Substitutions in a nanobody against the hemin receptor

Target, the hemin receptor from Malacalcyonacea: MACKQEASVVRVDGFPSERPETQEKMSDGDKLTQHVENVVRTWALVKKDLVGNGIVFYMRLFSENPEVKSLFSFASSMNTEEVQHDNPGLRRQAKTLMSMIDYAIRCLGNLKDLVPKLKTLGKRHFVKYNVKPEHFKAVGAALLWTLKEGLGEIFTRDVDAAWTAIFRILADVMIEGGKEGLAEIKSRSTGNE

Starting nanobody, numbered sequentially along the chain: QVQLVESVGGLVQPGDSLRLSCAASGPTYAIRAMAWFRQVPGKEREFVSHISRDGDTGYADSVEGRFTISRDSAKRTVYLQMNTLAPEDTAAYYCAALRRLFSDKITASTFNSWGQGTLVTVSS

Predicted structure:
Amino acid sequence: MACKQEASVVRVDGFPSERPETQEKMSDGDKLTQHVENVVRTWALVKKDLVGNGIVFYMRLFSENPEVKSLFSFASSMNTEEVQHDNPGLRRQAKTLMSMIDYAIRCLGNLKDLVPKLKTLGKRHFVKYNVKPEHFKAVGAALLWTLKEGLGEIFTRDVDAAWTAIFRILADVMIEGGKEGLAEIKSRSTGNE
Amino acid sequence: QVQLVESVGGLVQPGDSLRLSCAASGPTYAIRAMAWFRQVPGKEREFVSHISRDGDTGYADSVEGRFTISRDSAKRTVYLQMNTLAPEDTAAYYCAALRRLFSDKITASTFNSWGQGTLVTVSS
């Protein structure tokens, strides 16, 4: 997509250069830039086994949140008490998710191109797949767990903070898109259905 | 929080066979490889055998041809079939699991989950 054509890093919205303070803390914009750098660097390791890591993520998500399985048609017959690396539906879903995450990470330097796509994805999830905001907490927890397990010592406090912050930003955009999509449908239903 | 529990070992005669098992519990879907190591007191842990998620196996030269690693269909229990046992095989045997990405080298430090070990004694 267009994000590859803009490979140079662009600072995220709202240049955060508030007035300098006496404390040694980085400004919000510098923190976000560092978060992006940490996410990109560690993701390069994770993507060496995209499908495998995607499967670990989904198994963790479903194991810790059995009710989420009902949102995925392929998962209705899946026994989460067994290792499911051979399950074709799970492999397909893992590949799709991890490819979308990879795209999002490659576009972190150009959020203006990414935000509309995330809003559209959020709208589809809320409207078509009955996803709710609270599901993103479960997704975030499973994602961070999967990264920690796979990265081991590389998953430092700084890396944890980076993924937490970036996931929250991306999730908030998707949730905003989802709420906008539901509001649009409700307005059409009351106005002219 | 993968937990590993080895079967009871034993005392056997030279030439005998013995089968060890190791049951994994917890988030076993995060296991990328399982292995057996062994340790003689006063020495470092020695690699014996491994099996990857994809079913690829490997053996230390000292046991190749005599030992066979395998696992159950649910991929949560691994086995070590030890044939033609000799006094040199006397050791504490440890089950280990690798949950980390991208390990380039298989050594004891590579593995991040361990069983408590089980003693196999081959009488001299």

All structures and binding outcomes here were predicted by computation, and none was measured.

Trial 1. Variant Arg32→Tyr was predicted to be a weaker binder than the starting design, which remained the baseline. In CDR1, Arg32 had formed a salt bridge with target Asp49 and a hydrogen bond with target Asn53. Tyrosine only grazed Asp49, suggesting that a neutral ring could not replace the long, positively charged side chain.

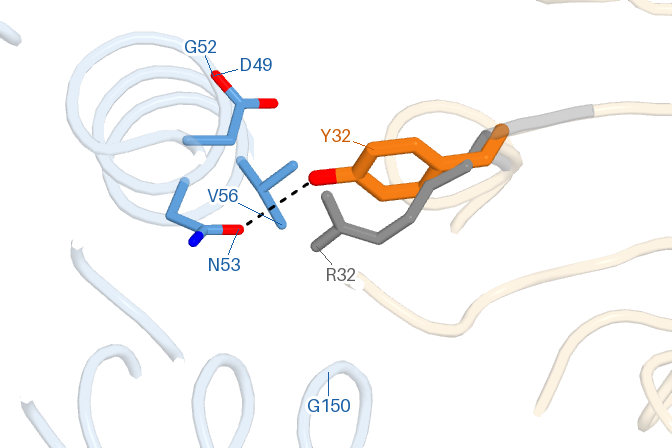
Arg32→Tyr near target Asp49 and Asn53, with the old side chain gray, the new one orange and target residues blue. Each close-up shows one of several predicted models, with close polar atoms joined by dashes; the text follows the consensus of the predictions, so the two can differ.

Trial 2. The Tyr29→Glu + Ala30→Asn variant was expected to lose much of its affinity. In the baseline, Tyr29 lay against target Met59, Arg60, Ser63 and Trp145, and its CDR1 neighbor Ala30 also met Trp145. The variant could not be placed reliably on the target. Polar side chains probably suited this largely hydrophobic patch poorly.

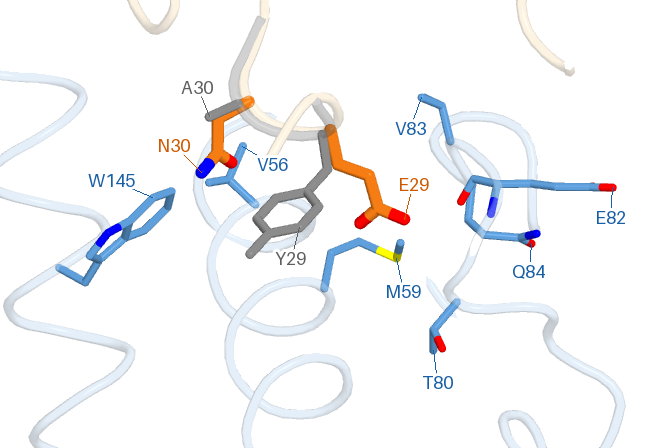
Tyr29→Glu + Ala30→Asn laid onto the baseline pose, near target Val56, Met59 and Trp145.

Trial 3. With Ala30→Trp + Arg53→Asn introduced, predicted affinity fell sharply. Arg53, in CDR2, had paired with target Asp49 and rested against target His85. No dependable binding mode emerged, so the cause could have been the lost charge, crowding between the new tryptophan and target Trp145, or both.

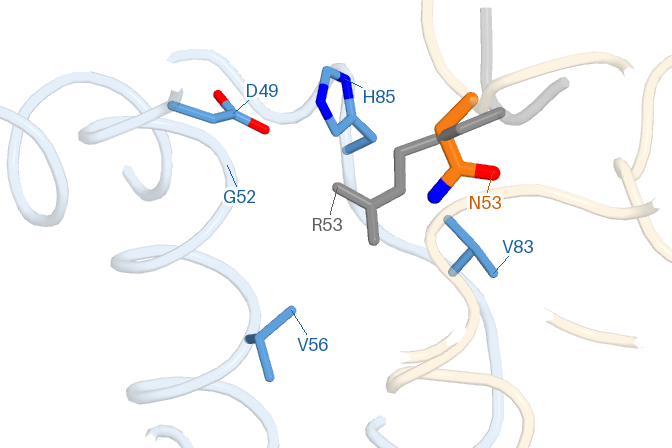
Arg53→Asn near target Asp49 and His85.

Trial 4. Variant Arg32→Tyr + Leu101→Arg was modelled as a compromised binder. Position 32 again lost its polar bonds. Leu101, in CDR3, had nestled against target Val46, Asn53 and Gly150, with a hydrogen bond between its backbone and that of Gly150. Arginine instead reached target Gly152 and the backbone of Glu149. Since Arg32→Tyr was unfavorable alone, the effect of Leu101→Arg remained unclear.

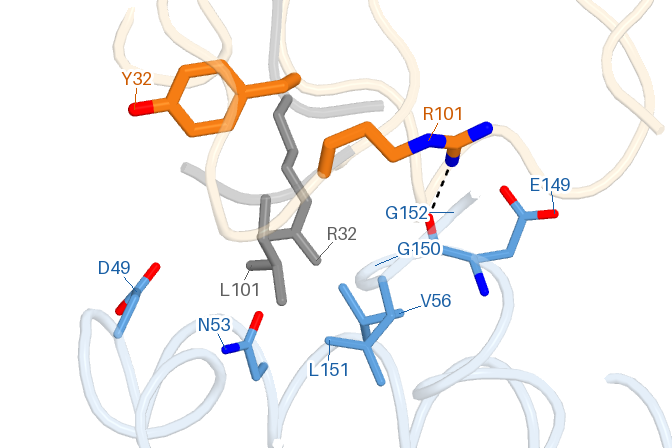
Arg32→Tyr + Leu101→Arg near target Asp49, Asn53, Glu149 and Gly150.

Trial 5. The Ala30→Phe + Phe102→Leu variant was predicted to suffer a large loss of affinity, and its position on the target was uncertain. Phe102, in CDR3, had made no lasting contact, whereas Ala30 had sat against target Trp145. Bulk at position 30 was therefore the likelier cause, although this trial did not isolate it.

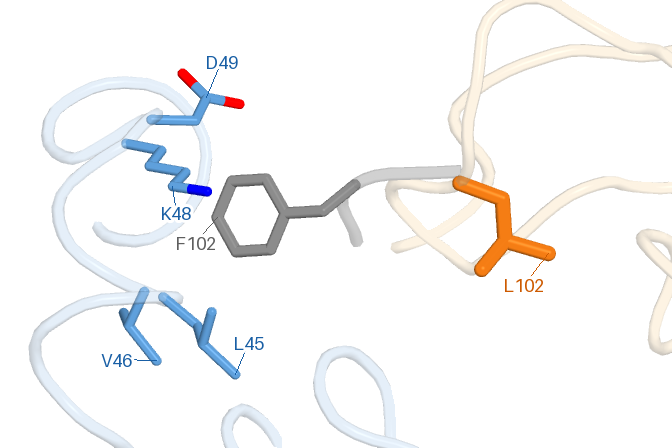
Phe102→Leu laid onto the baseline pose, near target Leu45, Val46 and Lys48.

Trial 6. With Phe102→Asn introduced, computed affinity held roughly steady, and the baseline was kept. Phenylalanine had no consistent partner, and asparagine only brushed target Ile154. Tolerance of so different a side chain suggested that position 102 contributed little to the interface.

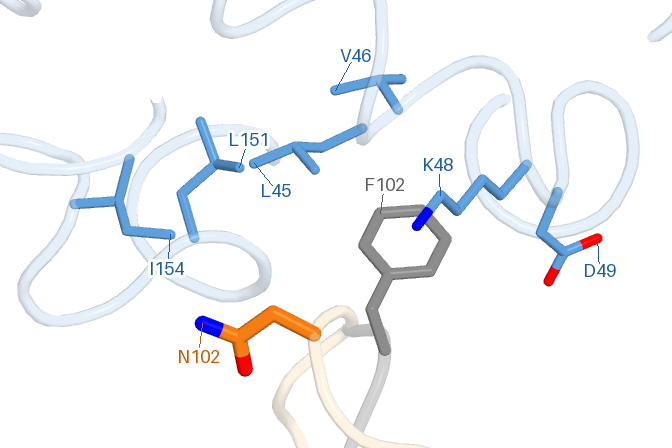
Phe102→Asn near target Leu45, Val46 and Ile154.

Trial 7. Variant Tyr29→Thr + Arg99→His was predicted to be a far poorer binder, with no reliable bound arrangement. Threonine was probably too small to cover target Met59 and Trp145 as tyrosine had. In CDR3, a mostly neutral histidine was unlikely to keep the salt bridge from Arg99 to target Glu149. The two effects could not be separated.

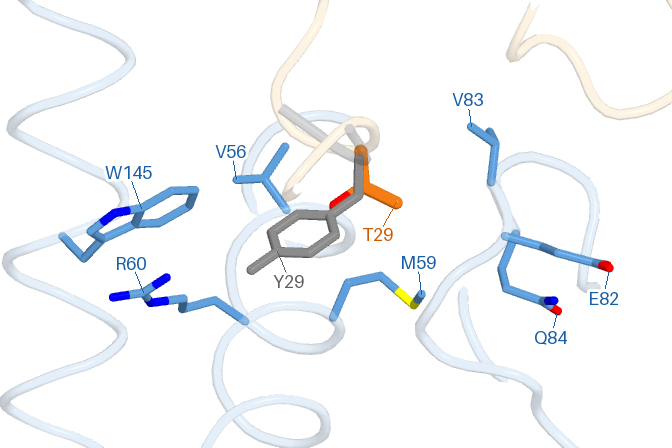
Tyr29→Thr near target Met59, Arg60 and Trp145.

Trial 8. The Ala33→Val + Leu101→Ile variant was expected to gain affinity and became the baseline. Isoleucine kept the contacts of leucine, including the backbone bond to target Gly150, and also reached target Leu45. Binder Arg53 gained a hydrogen bond to target His85. Better hydrophobic packing at 101 was a plausible explanation, but Val33 in CDR1, despite making no stable contact, might have helped indirectly.

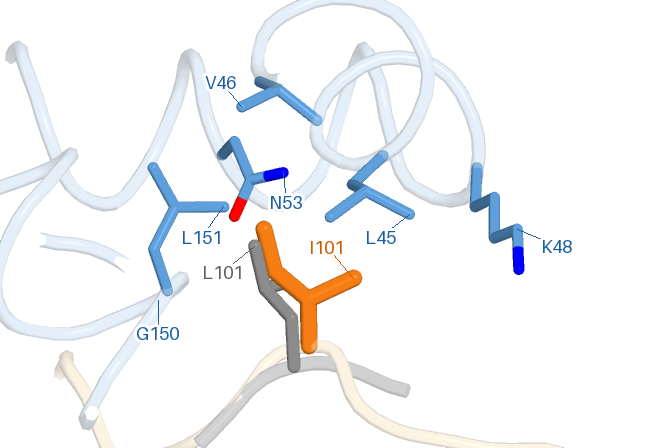
Leu101→Ile near target Leu45, Val46, Asn53 and Gly150.

Trial 9. With Tyr29→Phe + Phe102→Met introduced, modelled affinity fell. Like tyrosine in the new baseline, Phe29 lay against target Val56, Met59, Arg60 and Trp145 and made a backbone hydrogen bond to His85. Binder position 102 stayed disengaged, so the contacts did not explain the loss.

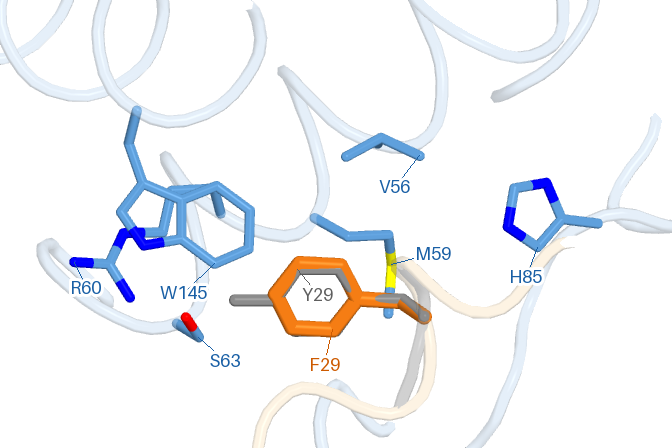
Tyr29→Phe near target Val56, Met59, Arg60 and Trp145.

Trial 10. Variant Arg32→Tyr + Arg53→Tyr behaved as a severely compromised binder in the predictions. Both arginines had formed salt bridges with target Asp49. Tyr53 still leaned on target His85, but Tyr32 found no steady partner. Leaving the aspartate without these positive charges probably drove the loss.

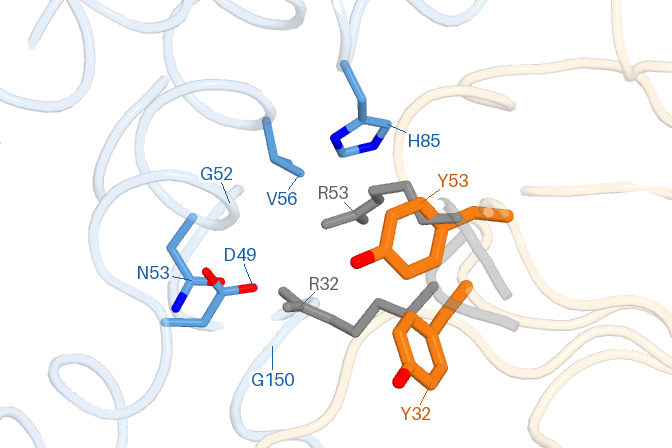
Arg32→Tyr + Arg53→Tyr near target Asp49, Asn53 and His85.

Trial 11. The Pro27→Lys + Arg100→Thr variant was computed to lose a great deal of affinity. In CDR1, lysine kept the proline's contact with target Trp145 but brought a positive charge near target Arg60, a likely source of repulsion. In CDR3, position 100 shifted from target Gly152 to Gly150. Binder Tyr29 and Arg53 also lost their hydrogen bonds to target His85, and neither substitution could be blamed alone.

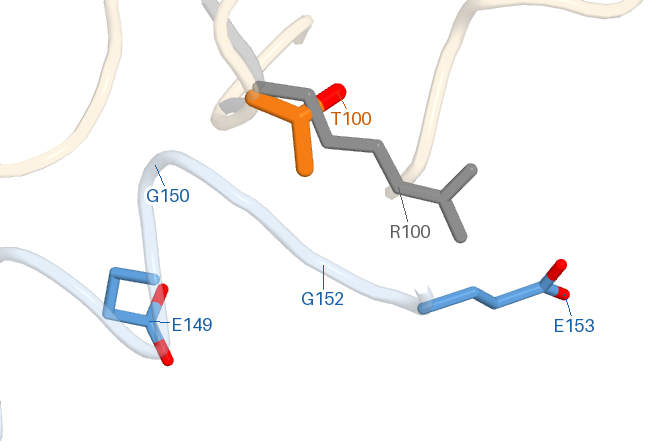
Arg100→Thr near target Glu149, Gly150 and Gly152.

Trial 12. With Tyr29→Arg + Ile101→Leu introduced, predicted affinity dropped steeply, and no trustworthy complex emerged. Leucine had been accommodated in the starting design, so suspicion fell mainly on Arg29. It replaced the aromatic ring that had covered target Met59 and Trp145 with a charge that target Arg60 might repel.

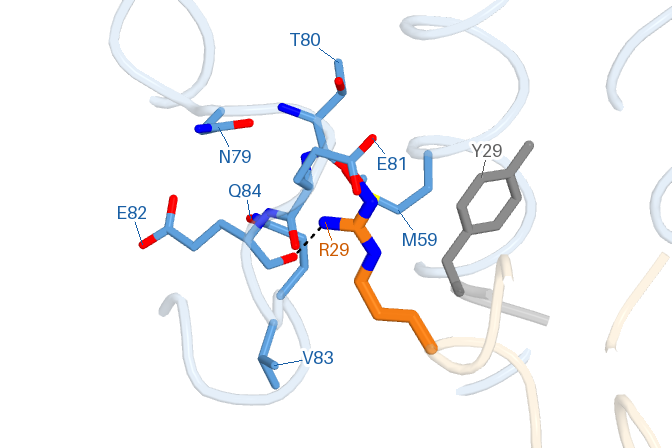
Tyr29→Arg near target Met59, Glu81 and Glu82.

Trial 13. Variant Ala30→Leu was modelled as a much weaker binder. Leucine kept the contact with target Trp145 and added target Val56. However, binder Pro27 and Tyr29 both lost Trp145, and Tyr29 also lost target Arg60. The larger side chain apparently displaced its neighbors, consistent with the earlier pairs that enlarged position 30.

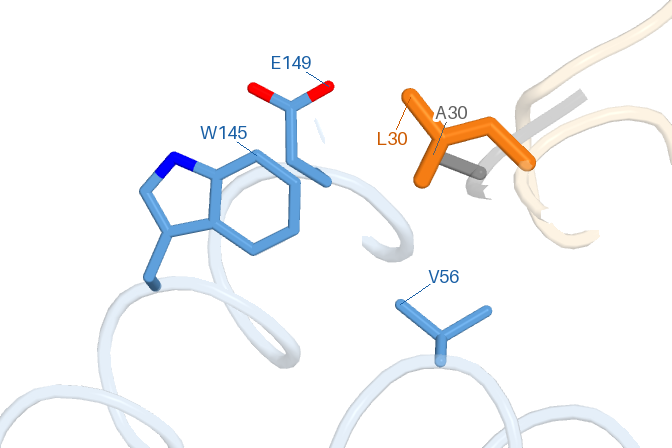
Ala30→Leu near target Val56, Trp145 and Glu149.

Trial 14. The Arg99→Thr variant was predicted to gain affinity and was carried forward as the baseline. Threonine gave up the salt bridge to target Glu149 but packed against that residue and hydrogen-bonded to it. Binder Arg100 took over the salt bridge and also bonded to the Glu149 backbone, perhaps because its shorter neighbor left room. Elsewhere, framework Arg76 gained a salt bridge with target Glu81, while binder Tyr29 lost its backbone bond to target His85.

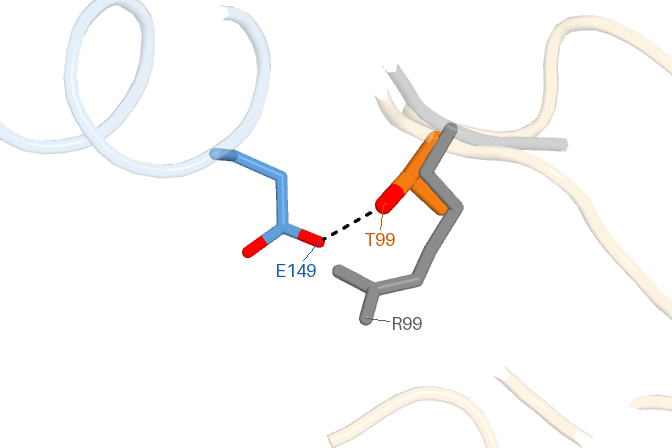
Arg99→Thr near target Glu149.

Trial 15. With Arg32→Pro + Arg100→His introduced, computed affinity fell heavily. Proline made none of the bonds that Arg32 had formed with target Asp49 and Asn53. His100 retained only target Gly152, and binder Thr99 also let go of target Glu149. Disengaging from both acidic sites probably accounted for the size of the loss.

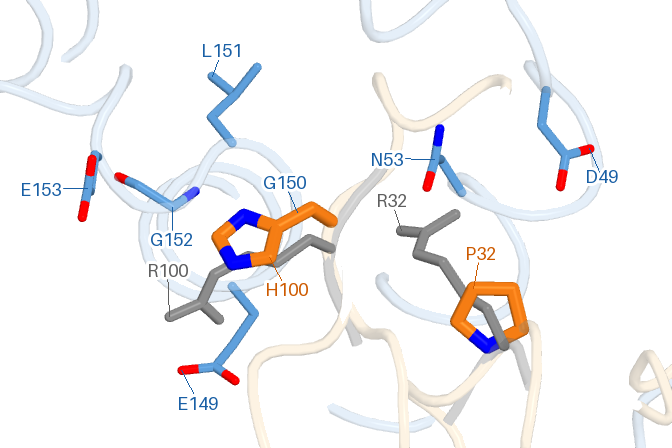
Arg32→Pro + Arg100→His near target Asp49, Asn53, Glu149 and Gly152.

Trial 16. Variant Arg53→Asn + Arg100→Pro was expected to bind far more weakly. The salt bridges from these positions to target Asp49 and Glu149 disappeared, as did the one between binder Arg76 and target Glu81. Both new residues merely skimmed the surface, again suggesting that the charge and reach of arginine mattered.

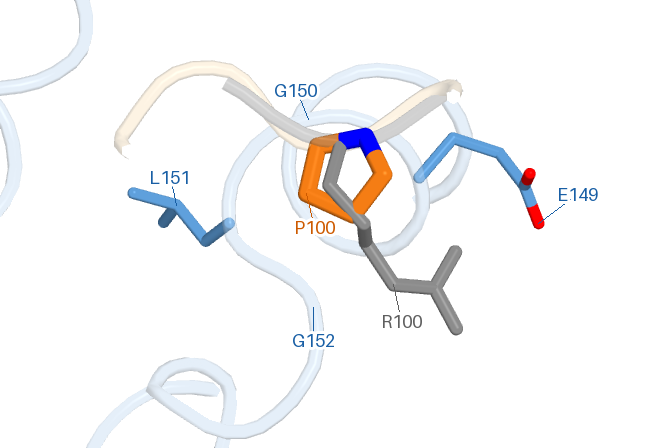
Arg100→Pro near target Glu149, Gly150 and Gly152.

Trial 17. The Arg53→Trp + Thr99→Val variant was predicted to lose much of its affinity. Tryptophan stayed against target His85 but could not form the salt bridge to Asp49. Valine, shaped like threonine but without its hydroxyl, lost the hydrogen bond to target Glu149, and binder Arg100 lost its salt bridge there too. Either substitution could have been responsible.

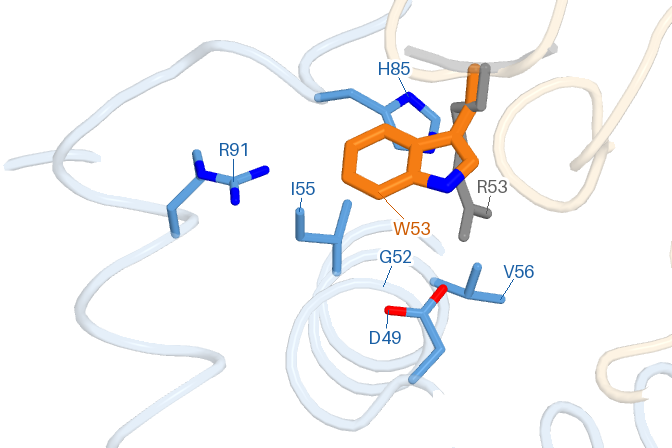
Arg53→Trp near target Asp49, His85 and Arg91.

The best design came from trial 14 and carried Ala33→Val + Arg99→Thr + Leu101→Ile. It was predicted to bind far better than the starting nanobody, and its interface was modelled with confidence.

Final sequence: QVQLVESVGGLVQPGDSLRLSCAASGPTYAIRVMAWFRQVPGKEREFVSHISRDGDTGYADSVEGRFTISRDSAKRTVYLQMNTLAPEDTAAYYCAALTRIFSDKITASTFNSWGQGTLVTVSS

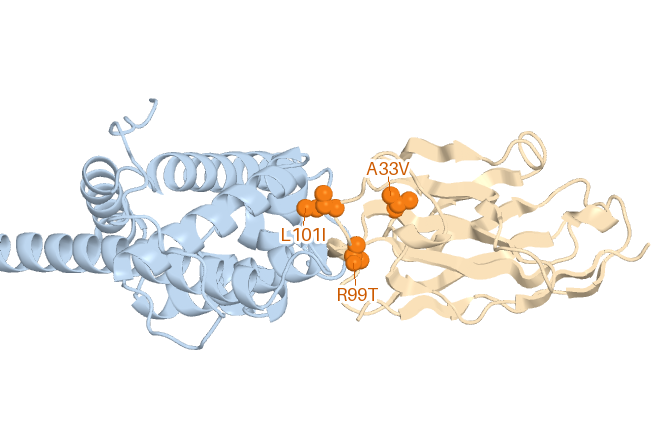
The final complex, with the target pale blue, the binder pale orange and side chains that differ from the start as orange spheres.

Around target Met59 and Trp145, the predictions favored a close-fitting CDR1, with proline at 27, tyrosine at 29 and a small alanine at 30. At target Asp49, they favored arginines at binder positions 32 and 53. At target Glu149, a short hydrogen-bonding threonine at 99 beside Arg100 did better than two adjacent arginines. The preferred design also set a branched, hydrophobic isoleucine at 101 against target Leu45 and Val46, although it was only tested alongside Val33. Binder position 102 appeared to matter little.

The predictions argued against bulk at binder position 30, replacing Tyr29, placing positive charge near target Arg60, and removing the arginines at 32, 53 or 100. Of these cautions, only those for positions 30 and 32 rested on single substitutions, while the rest were inferred from pairs.